Mutational analysis of a minibinder against endoribonuclease YbeY

The site on endoribonuclease YbeY from a Candidatus Moranbacteria bacterium mixes exposed hydrophobic side chains with charged residues, histidines and open backbone. A binder must cover the nonpolar surface without burying polar groups that then lack partners. All structures here were predicted, and every binding outcome was computed from their interfaces rather than measured.

Target sequence: MRVSLSLASAKLPAGVSETFLRSIIRRTCQEAFPKLFQESGRGVELEVAFVSDSRIAKLNHEYRGKEKPTDVLSFGEFEERGQVAKATAKTLTLGTLILSLPFIRRSAREDGVSWEREFVFVFSHGVLHLLGFDHEERMFAIQDMVTDHFAPLKKQK

Starting binder, 66 residues: PRRRRRKRRLSAEDAREFLEAMRRRVERYFARRSPSDEDESLFAVVQRLLARFQSNGGAMFVYVYI

Predicted starting complex, target first:
């Protein structure tokens, strides 16, 4: 499955590689639409930007008159997942994700999980929104499967 | 499986207002003469979002933290 990833910054945050991003996107798309992305060999393209807490909060602030940091903002081209299922283009333009890795790192610490697990959780959530999912059981199930694949919870034996 | 994080899709009217607010911030930014690298990258993203919003008749599906 082809993933065309546009990065808004030349420098990626420490611990985040383009290969890692592509693998999460690929797995998320393939779990969500196996016939479209596993069997038919369709690709996706999307833009990803990493910004500071202060910048992402300012974007969020102008909407509601409140300044709040957040982990991700999603700007999608598909209204619902049925539109993705019917898409005929060889490469689907999904849209744009704006992420705050500092927010994600703090959330991971607060929840007692690795930053990688929290990152996969937040990033796959954003990708699913771009695929036209709204908050529903199937979306959360896919998000959990992808997160467990890349960053399983550690166990003590 | 629902957890601590809640996001919602903006209505079409609220998404337009959100994007217009982003545009105004970009314009104020370009009035300055010494932007940081992060500022330039973010404003390039915002300019691309606005161009896409205009080219698709104002259809864009925005999810924000609640």
């Amino acid at each position: 499955m082809r993933v065309s990833l546009s990065l808004a910054s030349a420098k990626l945050p420490a611990g985040v590689s383009e290969t890692f991003l592509r693998s999460i996107i690929r797995r998320t798309c393939q779990e969500a639409f196996p016939k479209l992305f596993q069997e038919s060999g369709r690709g996706v393209e999307l833009e990803v930007a990493f910004v500071s807490d202060s910048r992402i909060a300012k974007l969020n602030h102008e909407y509601r008159g409140k300044e709040k940091p957040t982990d991700v903002l999603s700007f999608g081209e598909f209204e619902e997942r049925g539109q993705v299922a019917k898409a005929t283009a060889k490469t689907l333009t999904l849209g744009t994700l704006i992420l705050s890795l500092p927010f994600i790192r703090r959330s991971a610490r607060e929840d007692g999980v690795s930053w990688e697990r929290e990152f996969v959780f937040v990033f796959s959530h954003g990708v699913l929104h771009l695929l036209g999912f709204d908050h529903e059981e199937r979306m959360f199930a896919i998000q959990d499967m992808v997160t467990d694949h890349f960053a399983p919870l550690k166990k003590q034996k | 499986p629902r957890r601590r994080r809640r996001k919602r899709r903006l209505s079409a009217e609220d998404a337009r207002e959100f994007l217009e607010a982003m545009r105004r911030r970009v314009e104020r930014y370009f009035a300055r003469r010494s932007p940081s690298d992060e500022d330039e990258s973010l404003f390039a993203v915002v300019q691309r979002l606005l161009a896409r919003f205009q080219s698709n008749g104002g259809a864009m599906f925005v999810y924000v933290y609640i």

The binder had an arginine-rich N-terminal segment, two helices and two strands. Each variant carried mutations in the binder and was compared with the running best, initially the starting design.

(1) Arg6Tyr + Leu19Phe + Glu38Lys lowered predicted affinity. Binder Glu38, in helix 2, had hydrogen-bonded to target Ser52. Lysine lost those bonds and placed a positive charge near target Arg55, probably an unfavorable exchange. Binder Phe19 still lay against target Phe75, but binder Met22 no longer did. The starting design was retained.

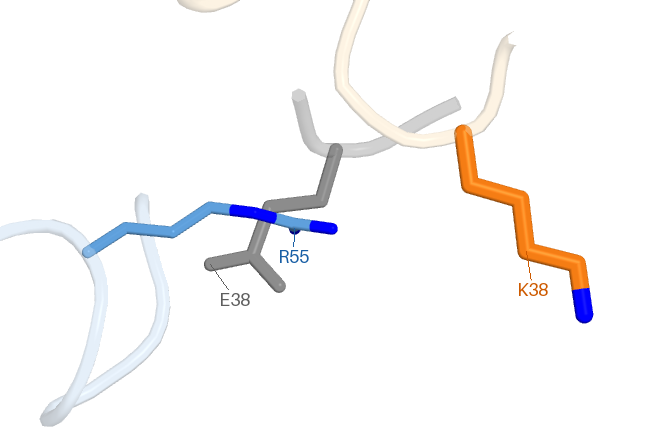
Glu38Lys near target Arg55, with the old binder laid onto the new pose, the old side chain gray, the new one orange and target residues blue. Here and below, any dashes link polar atoms that lie close in one sampled model; the text follows the consensus of the predictions, so the two can differ.

(2) Lys7Gln + Val62Trp + Ile66Val was expected to be a much weaker binder and was discarded. No reliable complex emerged, so the cause was uncertain. Glutamine could not keep the salt bridge from binder Lys7 to target Asp71, and tryptophan may have been too large where binder Val62, in strand 2, met target Phe75.

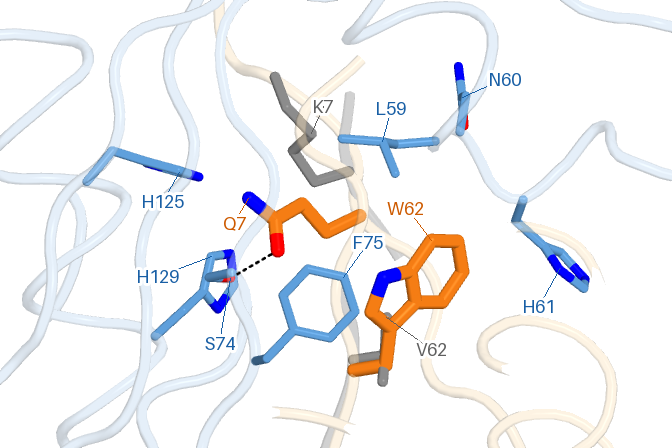
Lys7Gln and Val62Trp with target Leu59, Ser74, Phe75, His125 and His129.

(3) With Arg3Glu + Leu10Lys + Arg24Pro + Ile66Ser, predicted binding was far weaker, and the variant was dropped. It could not be placed confidently on the target. Of the four original residues, only Arg3 had a steady contact, with target Phe121. Proline lacks a backbone NH and may have disrupted helix 1.

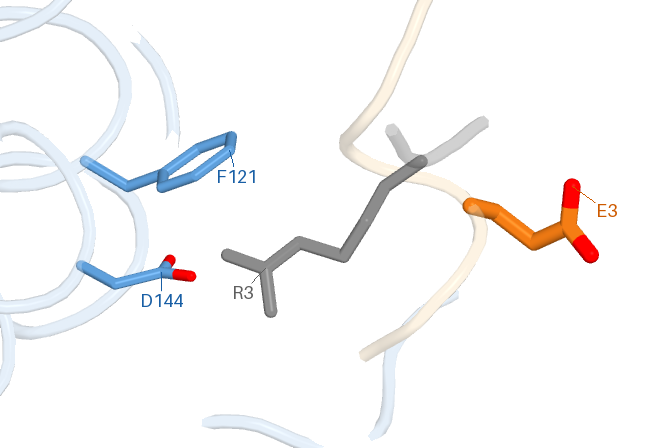
Arg3Glu with target Phe121 and Asp144.

(4) Arg4Tyr + Ser41Asn left predicted affinity about the same. The tyrosine gained packing against target Phe121 and His125, while the asparagine rested on target Ala8 without serine's hydrogen bond to its backbone. Binder Arg52 also lost a hydrogen bond to target Thr96. Gains and losses may have cancelled, and the starting design stayed.

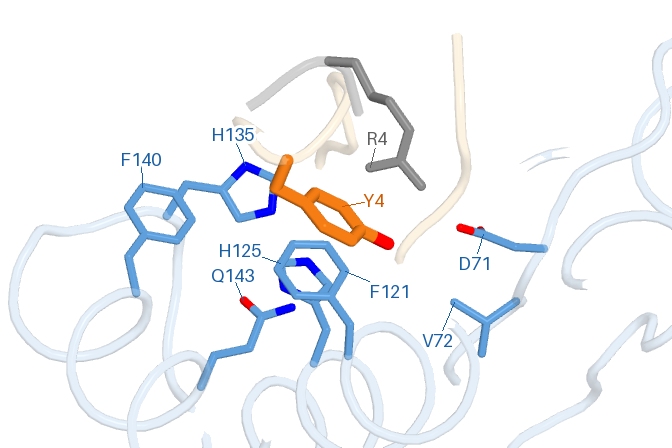
Arg4Tyr with target Phe121, His125 and Phe140, with the old binder laid onto the new pose.

(5) For Lys7His + Leu49Ile + Val62Ile, predicted affinity was higher. In strand 1, histidine replaced the salt bridge to target Asp71 with hydrogen bonds to target Thr70, Asp71 and the Val72 backbone. It also packed on that valine and kept the backbone bond to target His135. A ring that both donates and accepts hydrogen bonds plausibly suited this polar patch. Both isoleucines maintained contact with target Phe75 and may also have contributed. This variant became the running best.

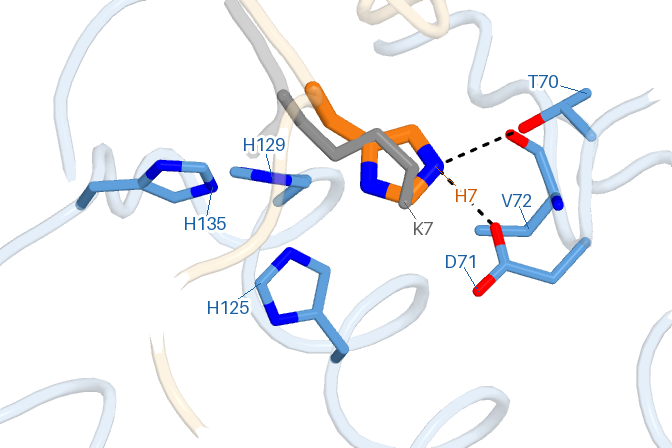
Lys7His with target Thr70, Asp71, Val72 and His135.

(6) Phe18Tyr + Asp37Glu + Ser41Leu + Tyr65Pro gave stronger predicted binding. Binder Tyr18, in helix 1, stayed against target Phe75 and added a hydrogen bond to the backbone of target Leu59. Leucine turned a glancing contact into packing on target Ser9 and Ala10, and proline reached target Asn60 as well as Thr70. The glutamate only grazed the target. The improvement could not be assigned to one mutation, and all four were carried forward.

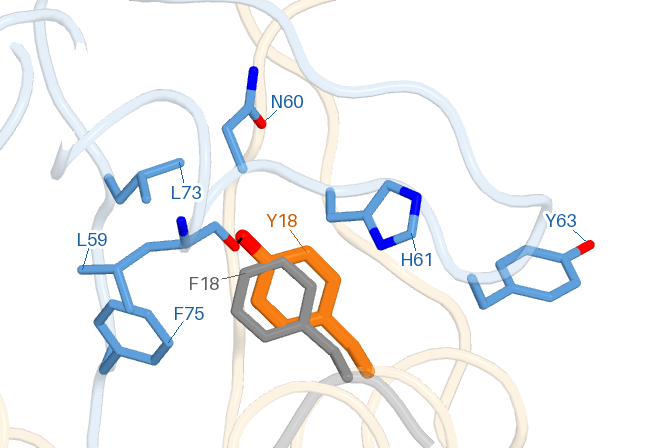
Phe18Tyr with target Leu59, Asn60, His61 and Phe75.

(7) Predicted affinity was much lower for Arg8Asn + Leu19Phe + Tyr29Leu + Leu42Phe. Binder position 29 lost its hydrogen bond to target Arg55, and binder His7 lost its bond to target Asp71. Binder Phe42 added contact with target Val51, to no net benefit. As in variant 1, Leu19Phe coincided with binder Met22 leaving target Phe75, which suggested crowding by the larger ring. The running best was unchanged.

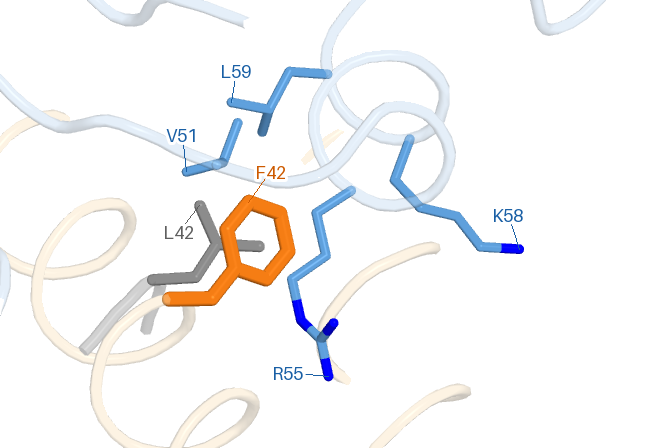
Leu42Phe with target Val51, Arg55, Lys58 and Leu59.

(8) Arg4Glu + Val26Ala was expected to be a stronger binder. The mutated residues' contacts did not explain this: position 4 gave up a salt bridge to target Asp144 and most of its contact with target Phe140, and position 26 had no steady contact before or after. However, binder Tyr18 moved its hydrogen bond to target Asn60, and binder Phe30 gained packing on target Arg55. The smaller alanine may have let helix 1 settle differently. Both mutations entered the running best.

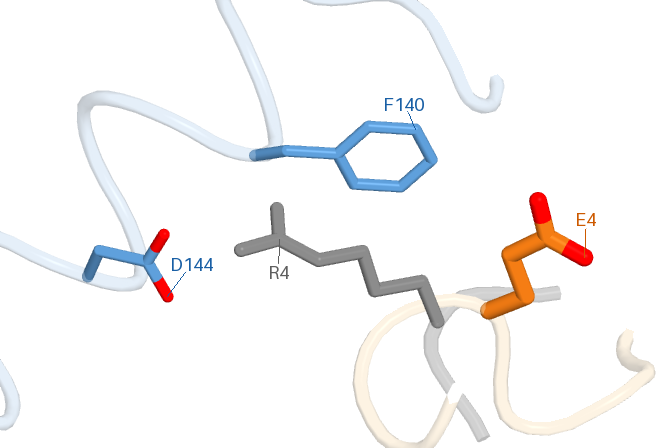
Arg4Glu with target Phe140 and Asp144.

(9) Arg2Pro + Arg5Glu + Arg9Pro + Phe30Ala made predicted binding far weaker. Binder Phe30 had covered target Leu59 and the nonpolar stems of target Arg55 and Lys58, which alanine was too short to reach. The prolines removed a salt bridge from binder Arg2 to target Asp111 and a hydrogen bond from binder Arg9 to the target Glu79 backbone. Any of these losses could have mattered, and no mutation was kept.

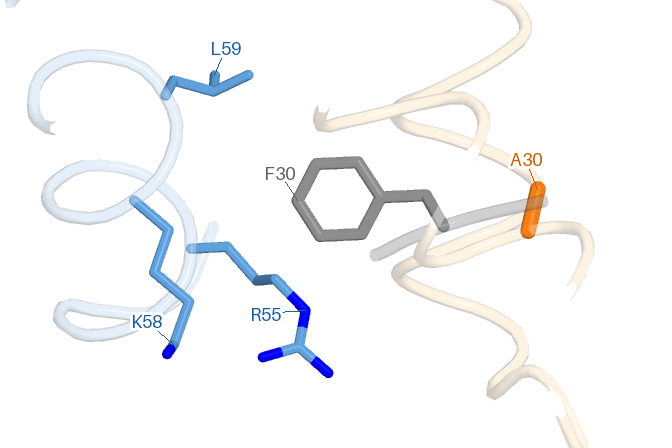
Phe30Ala with target Arg55, Lys58 and Leu59.

(10) Tyr18Leu + Tyr29Met + Arg33Pro reduced predicted affinity. Leucine touched only target Tyr63, losing tyrosine's hydrogen bond to target Asn60 and its packing on target Asn60, His61 and Phe75. Methionine lost the contacts of binder Tyr29 with target Lys58 and Glu67. Helix 1 had thus given up two side chains that combined a flat face with a hydroxyl. The running best stood.

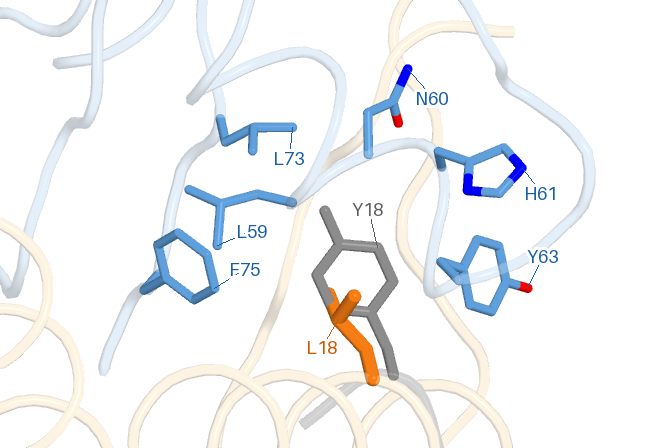
Tyr18Leu with target Asn60, His61, Tyr63 and Phe75.

(11) Predicted binding was weaker with Arg9Lys + Glu38Leu + Pro65Ala, which was set aside. Lysine preserved the hydrogen bond to the target Glu79 backbone, so the other mutations were the likelier causes. Leucine still packed on target Arg55 but could form neither the salt bridge to it nor the hydrogen bond to the target Ser52 backbone. Alanine lost target Asn60 and only brushed target Thr70.

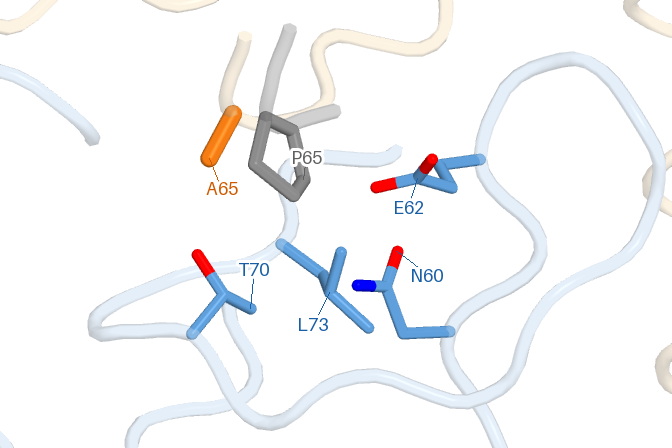
Pro65Ala with target Asn60, Glu62, Thr70 and Leu73.

(12) Tyr18Phe + Leu19Glu + Tyr29Arg + Arg32Gln had much lower predicted affinity and was not adopted. No dependable binding pose was obtained. Phenylalanine had been accommodated at position 18 in the starting design, so a more plausible cause was the charge introduced where binder Leu19 had packed on target Phe75. Loss of the Tyr29 contacts may have added to it.

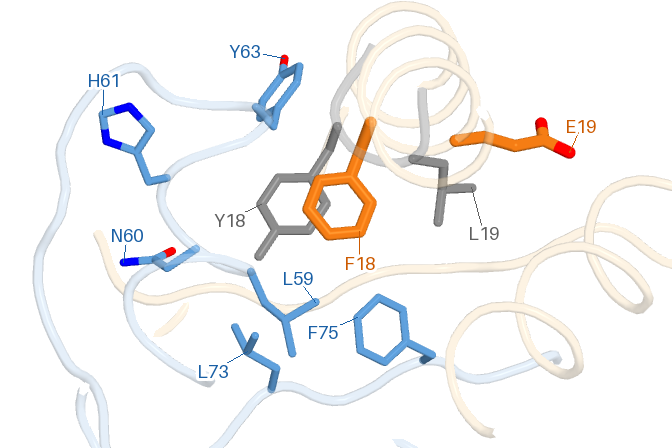
Tyr18Phe and Leu19Glu with target Leu59, Asn60, His61 and Phe75.

(13) The Leu19Met + Leu42Ser variant was expected to be a far weaker binder. Methionine made no steady contact with target Phe75. Serine hydrogen-bonded to target Arg55 but gave up leucine's packing on target Val51 and Leu59. One polar bond apparently could not offset reduced hydrophobic cover from both helices, and the leucines were retained.

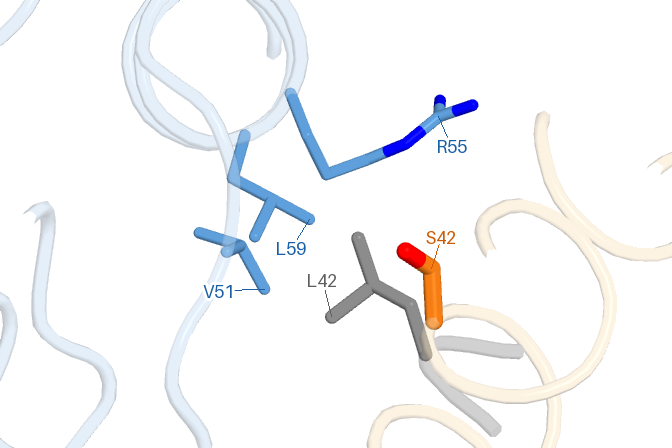
Leu42Ser with target Val51, Arg55 and Leu59.

(14) Tyr18Leu + Arg23Leu lowered predicted affinity sharply and was discarded. Position 23 made no steady target contact with either side chain. As in variant 10, binder Leu18 touched only target Tyr63, and binder Phe30 lost its packing on target Arg55 and Leu59. The repetition suggested that the ring at position 18 helped to seat all of helix 1, although the contacts did not explain the larger drop here.

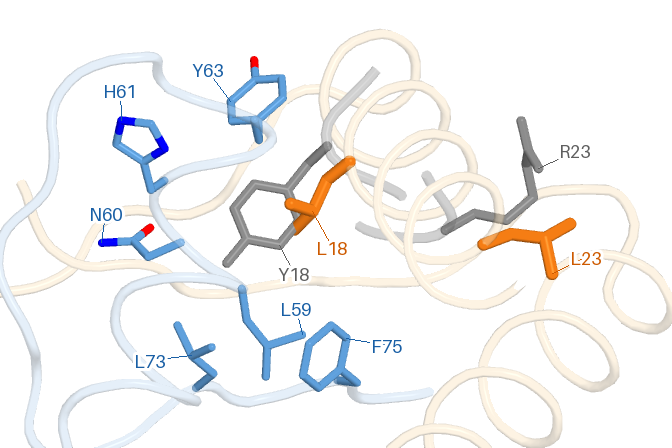
Tyr18Leu, from the variant also carrying Arg23Leu, with target Asn60, His61, Tyr63 and Phe75.

(15) For Arg2Tyr + Leu42Met + Phe61Leu, predicted binding was weaker. Tyrosine traded the salt bridge to target Asp111 for packing on target Phe121, and methionine shifted from target Arg55 to Ile98. In strand 2, binder Phe61 had lain along target Gly76 to Glu79. Leucine kept the backbone hydrogen bond to that glycine but packed only on target Phe78 and Glu79, a possible cost of the smaller side chain. The running best remained.

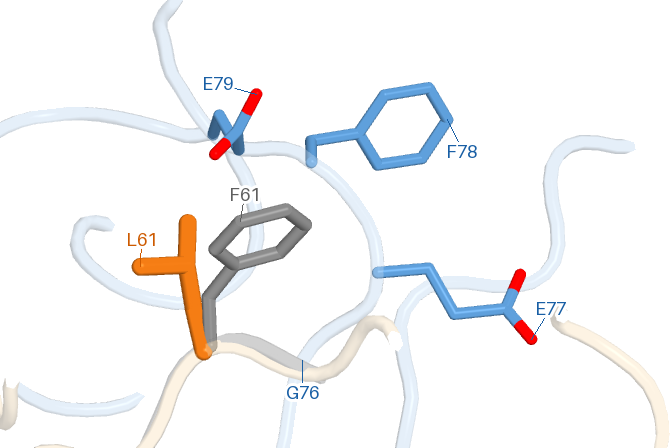
Phe61Leu with target Gly76, Glu77, Phe78 and Glu79.

(16) Arg3Gly + Glu38Leu + Asp39Ser + Phe61Trp gave much weaker predicted binding. Three salt bridges disappeared: one from binder Arg3 to target Asp144, and those from binder Glu38 and Asp39 to target Arg55. Tryptophan kept most of phenylalanine's contacts, which pointed to the lost charge pairs as the likelier cause. None of the mutations was carried forward.

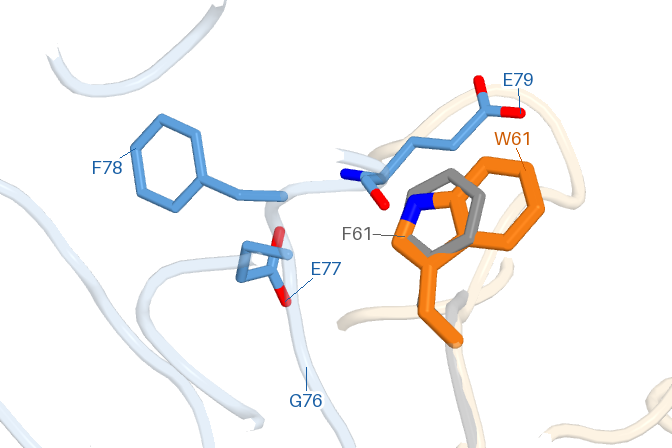
Phe61Trp with target Gly76, Glu77, Phe78 and Glu79.

(17) Predicted affinity fell with Arg25Trp + Arg32Asn + Met60Leu. Tryptophan packed on target Leu59 and Glu62 but lost arginine's salt bridge to target Glu67, and binder Tyr18 lost its hold on target Asn60. Leucine did not reproduce the contact of binder Met60 with target Phe75, perhaps because it was shorter and branched. The running best was kept.

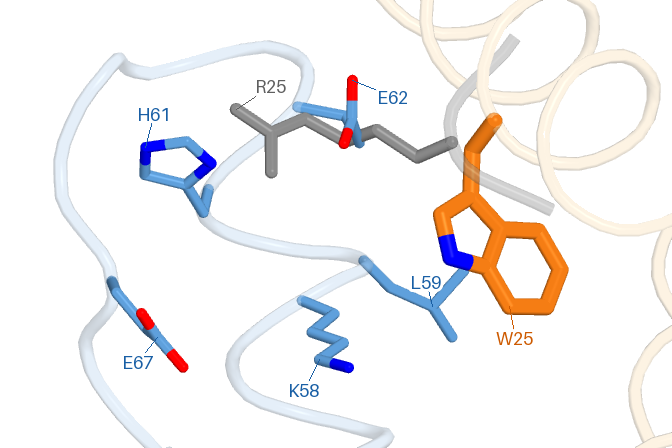
Arg25Trp with target Leu59, Glu62 and Glu67.

(18) Arg3Phe + Phe61Leu was expected to be a weaker binder and was not taken up. The new phenylalanine packed on target Phe121, Val122 and His125 at the expense of the salt bridge to target Asp144, and binder His7 lost its backbone bond to target His135. Leucine again covered only part of the stretch beneath position 61, this time missing target Glu77 and Phe78 while reaching target Gly132.

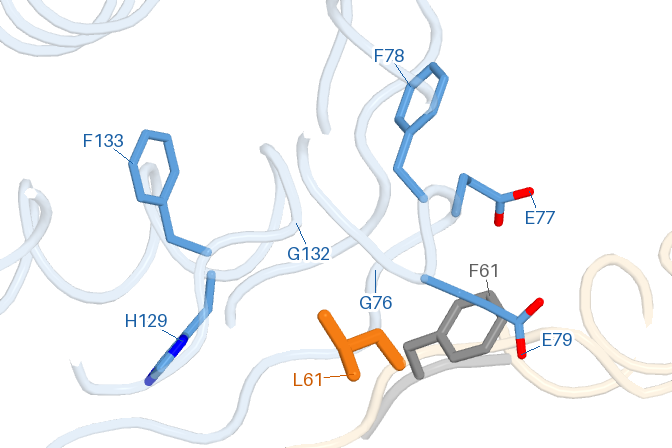
Phe61Leu with target Gly76 to Glu79 and Gly132.

(19) With Arg9Ser + Ile66Arg, predicted affinity was lower. Serine was probably too short for the hydrogen bond to the target Glu79 backbone that both arginine and lysine had made. The new C-terminal arginine only skimmed target Glu62 and formed no compensating salt bridge. The running best was unchanged.

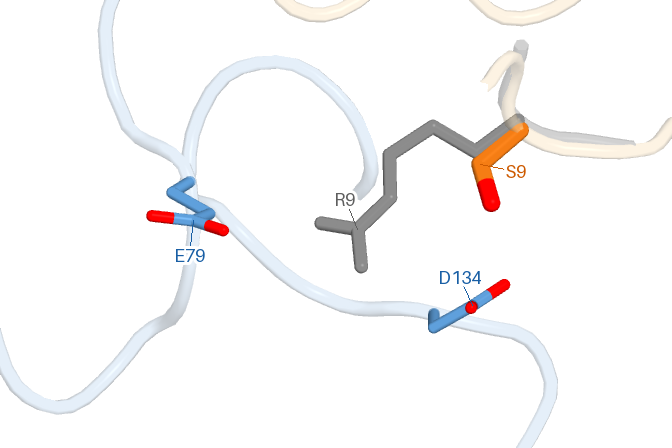
Arg9Ser with target Glu79 and Asp134.

Variant 8 was the best design overall. It carried the mutations of variants 5, 6 and 8, had a confidently modelled interface, and was expected to be a much stronger binder than the starting design.

Final binder: PRRERRHRRLSAEDAREYLEAMRRRAERYFARRSPSEEDELLFAVVQRILARFQSNGGAMFIYVPI

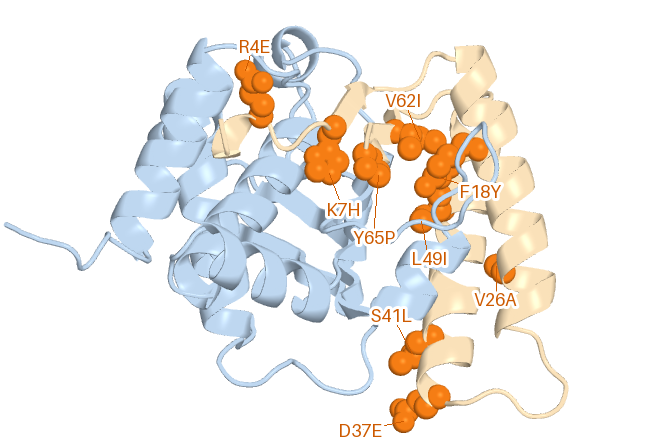
The final complex, with the target pale blue, the binder pale orange and side chains that differ from the start as orange spheres.

Because mutations were combined, preferences at single positions remained inferences. The predictions favored hydrophobic cover of target Phe75 by binder Tyr18, Leu19, Met22, Ile49, Met60 and Ile62, and of target Leu59 by binder Met22, Phe30 and Leu42. Binder Phe61 and Tyr63 paired their backbones with target Gly76 and Ser74, with phenylalanine the preferred ring at 61. Binder Leu41 and Pro65 added packing at the edges.

Around this core, the predictions favored matched polar groups: binder histidine at 7 for target Asp71 and Val72, tyrosines at 18 and 29 for target Asn60 and Glu67, and acids at 38 and 39 for target Arg55. Arginines at binder positions 2, 3 and 25 paired with target carboxylates, and a long donor at 9 reached the target Glu79 backbone. The changes to avoid, on these predictions, were added bulk or charge against target Phe75, smaller side chains at binder positions 18, 30, 42 and 61, removal of the acids facing target Arg55, and exchange of the arginine salt bridges at 2, 3 and 25 for aromatic packing.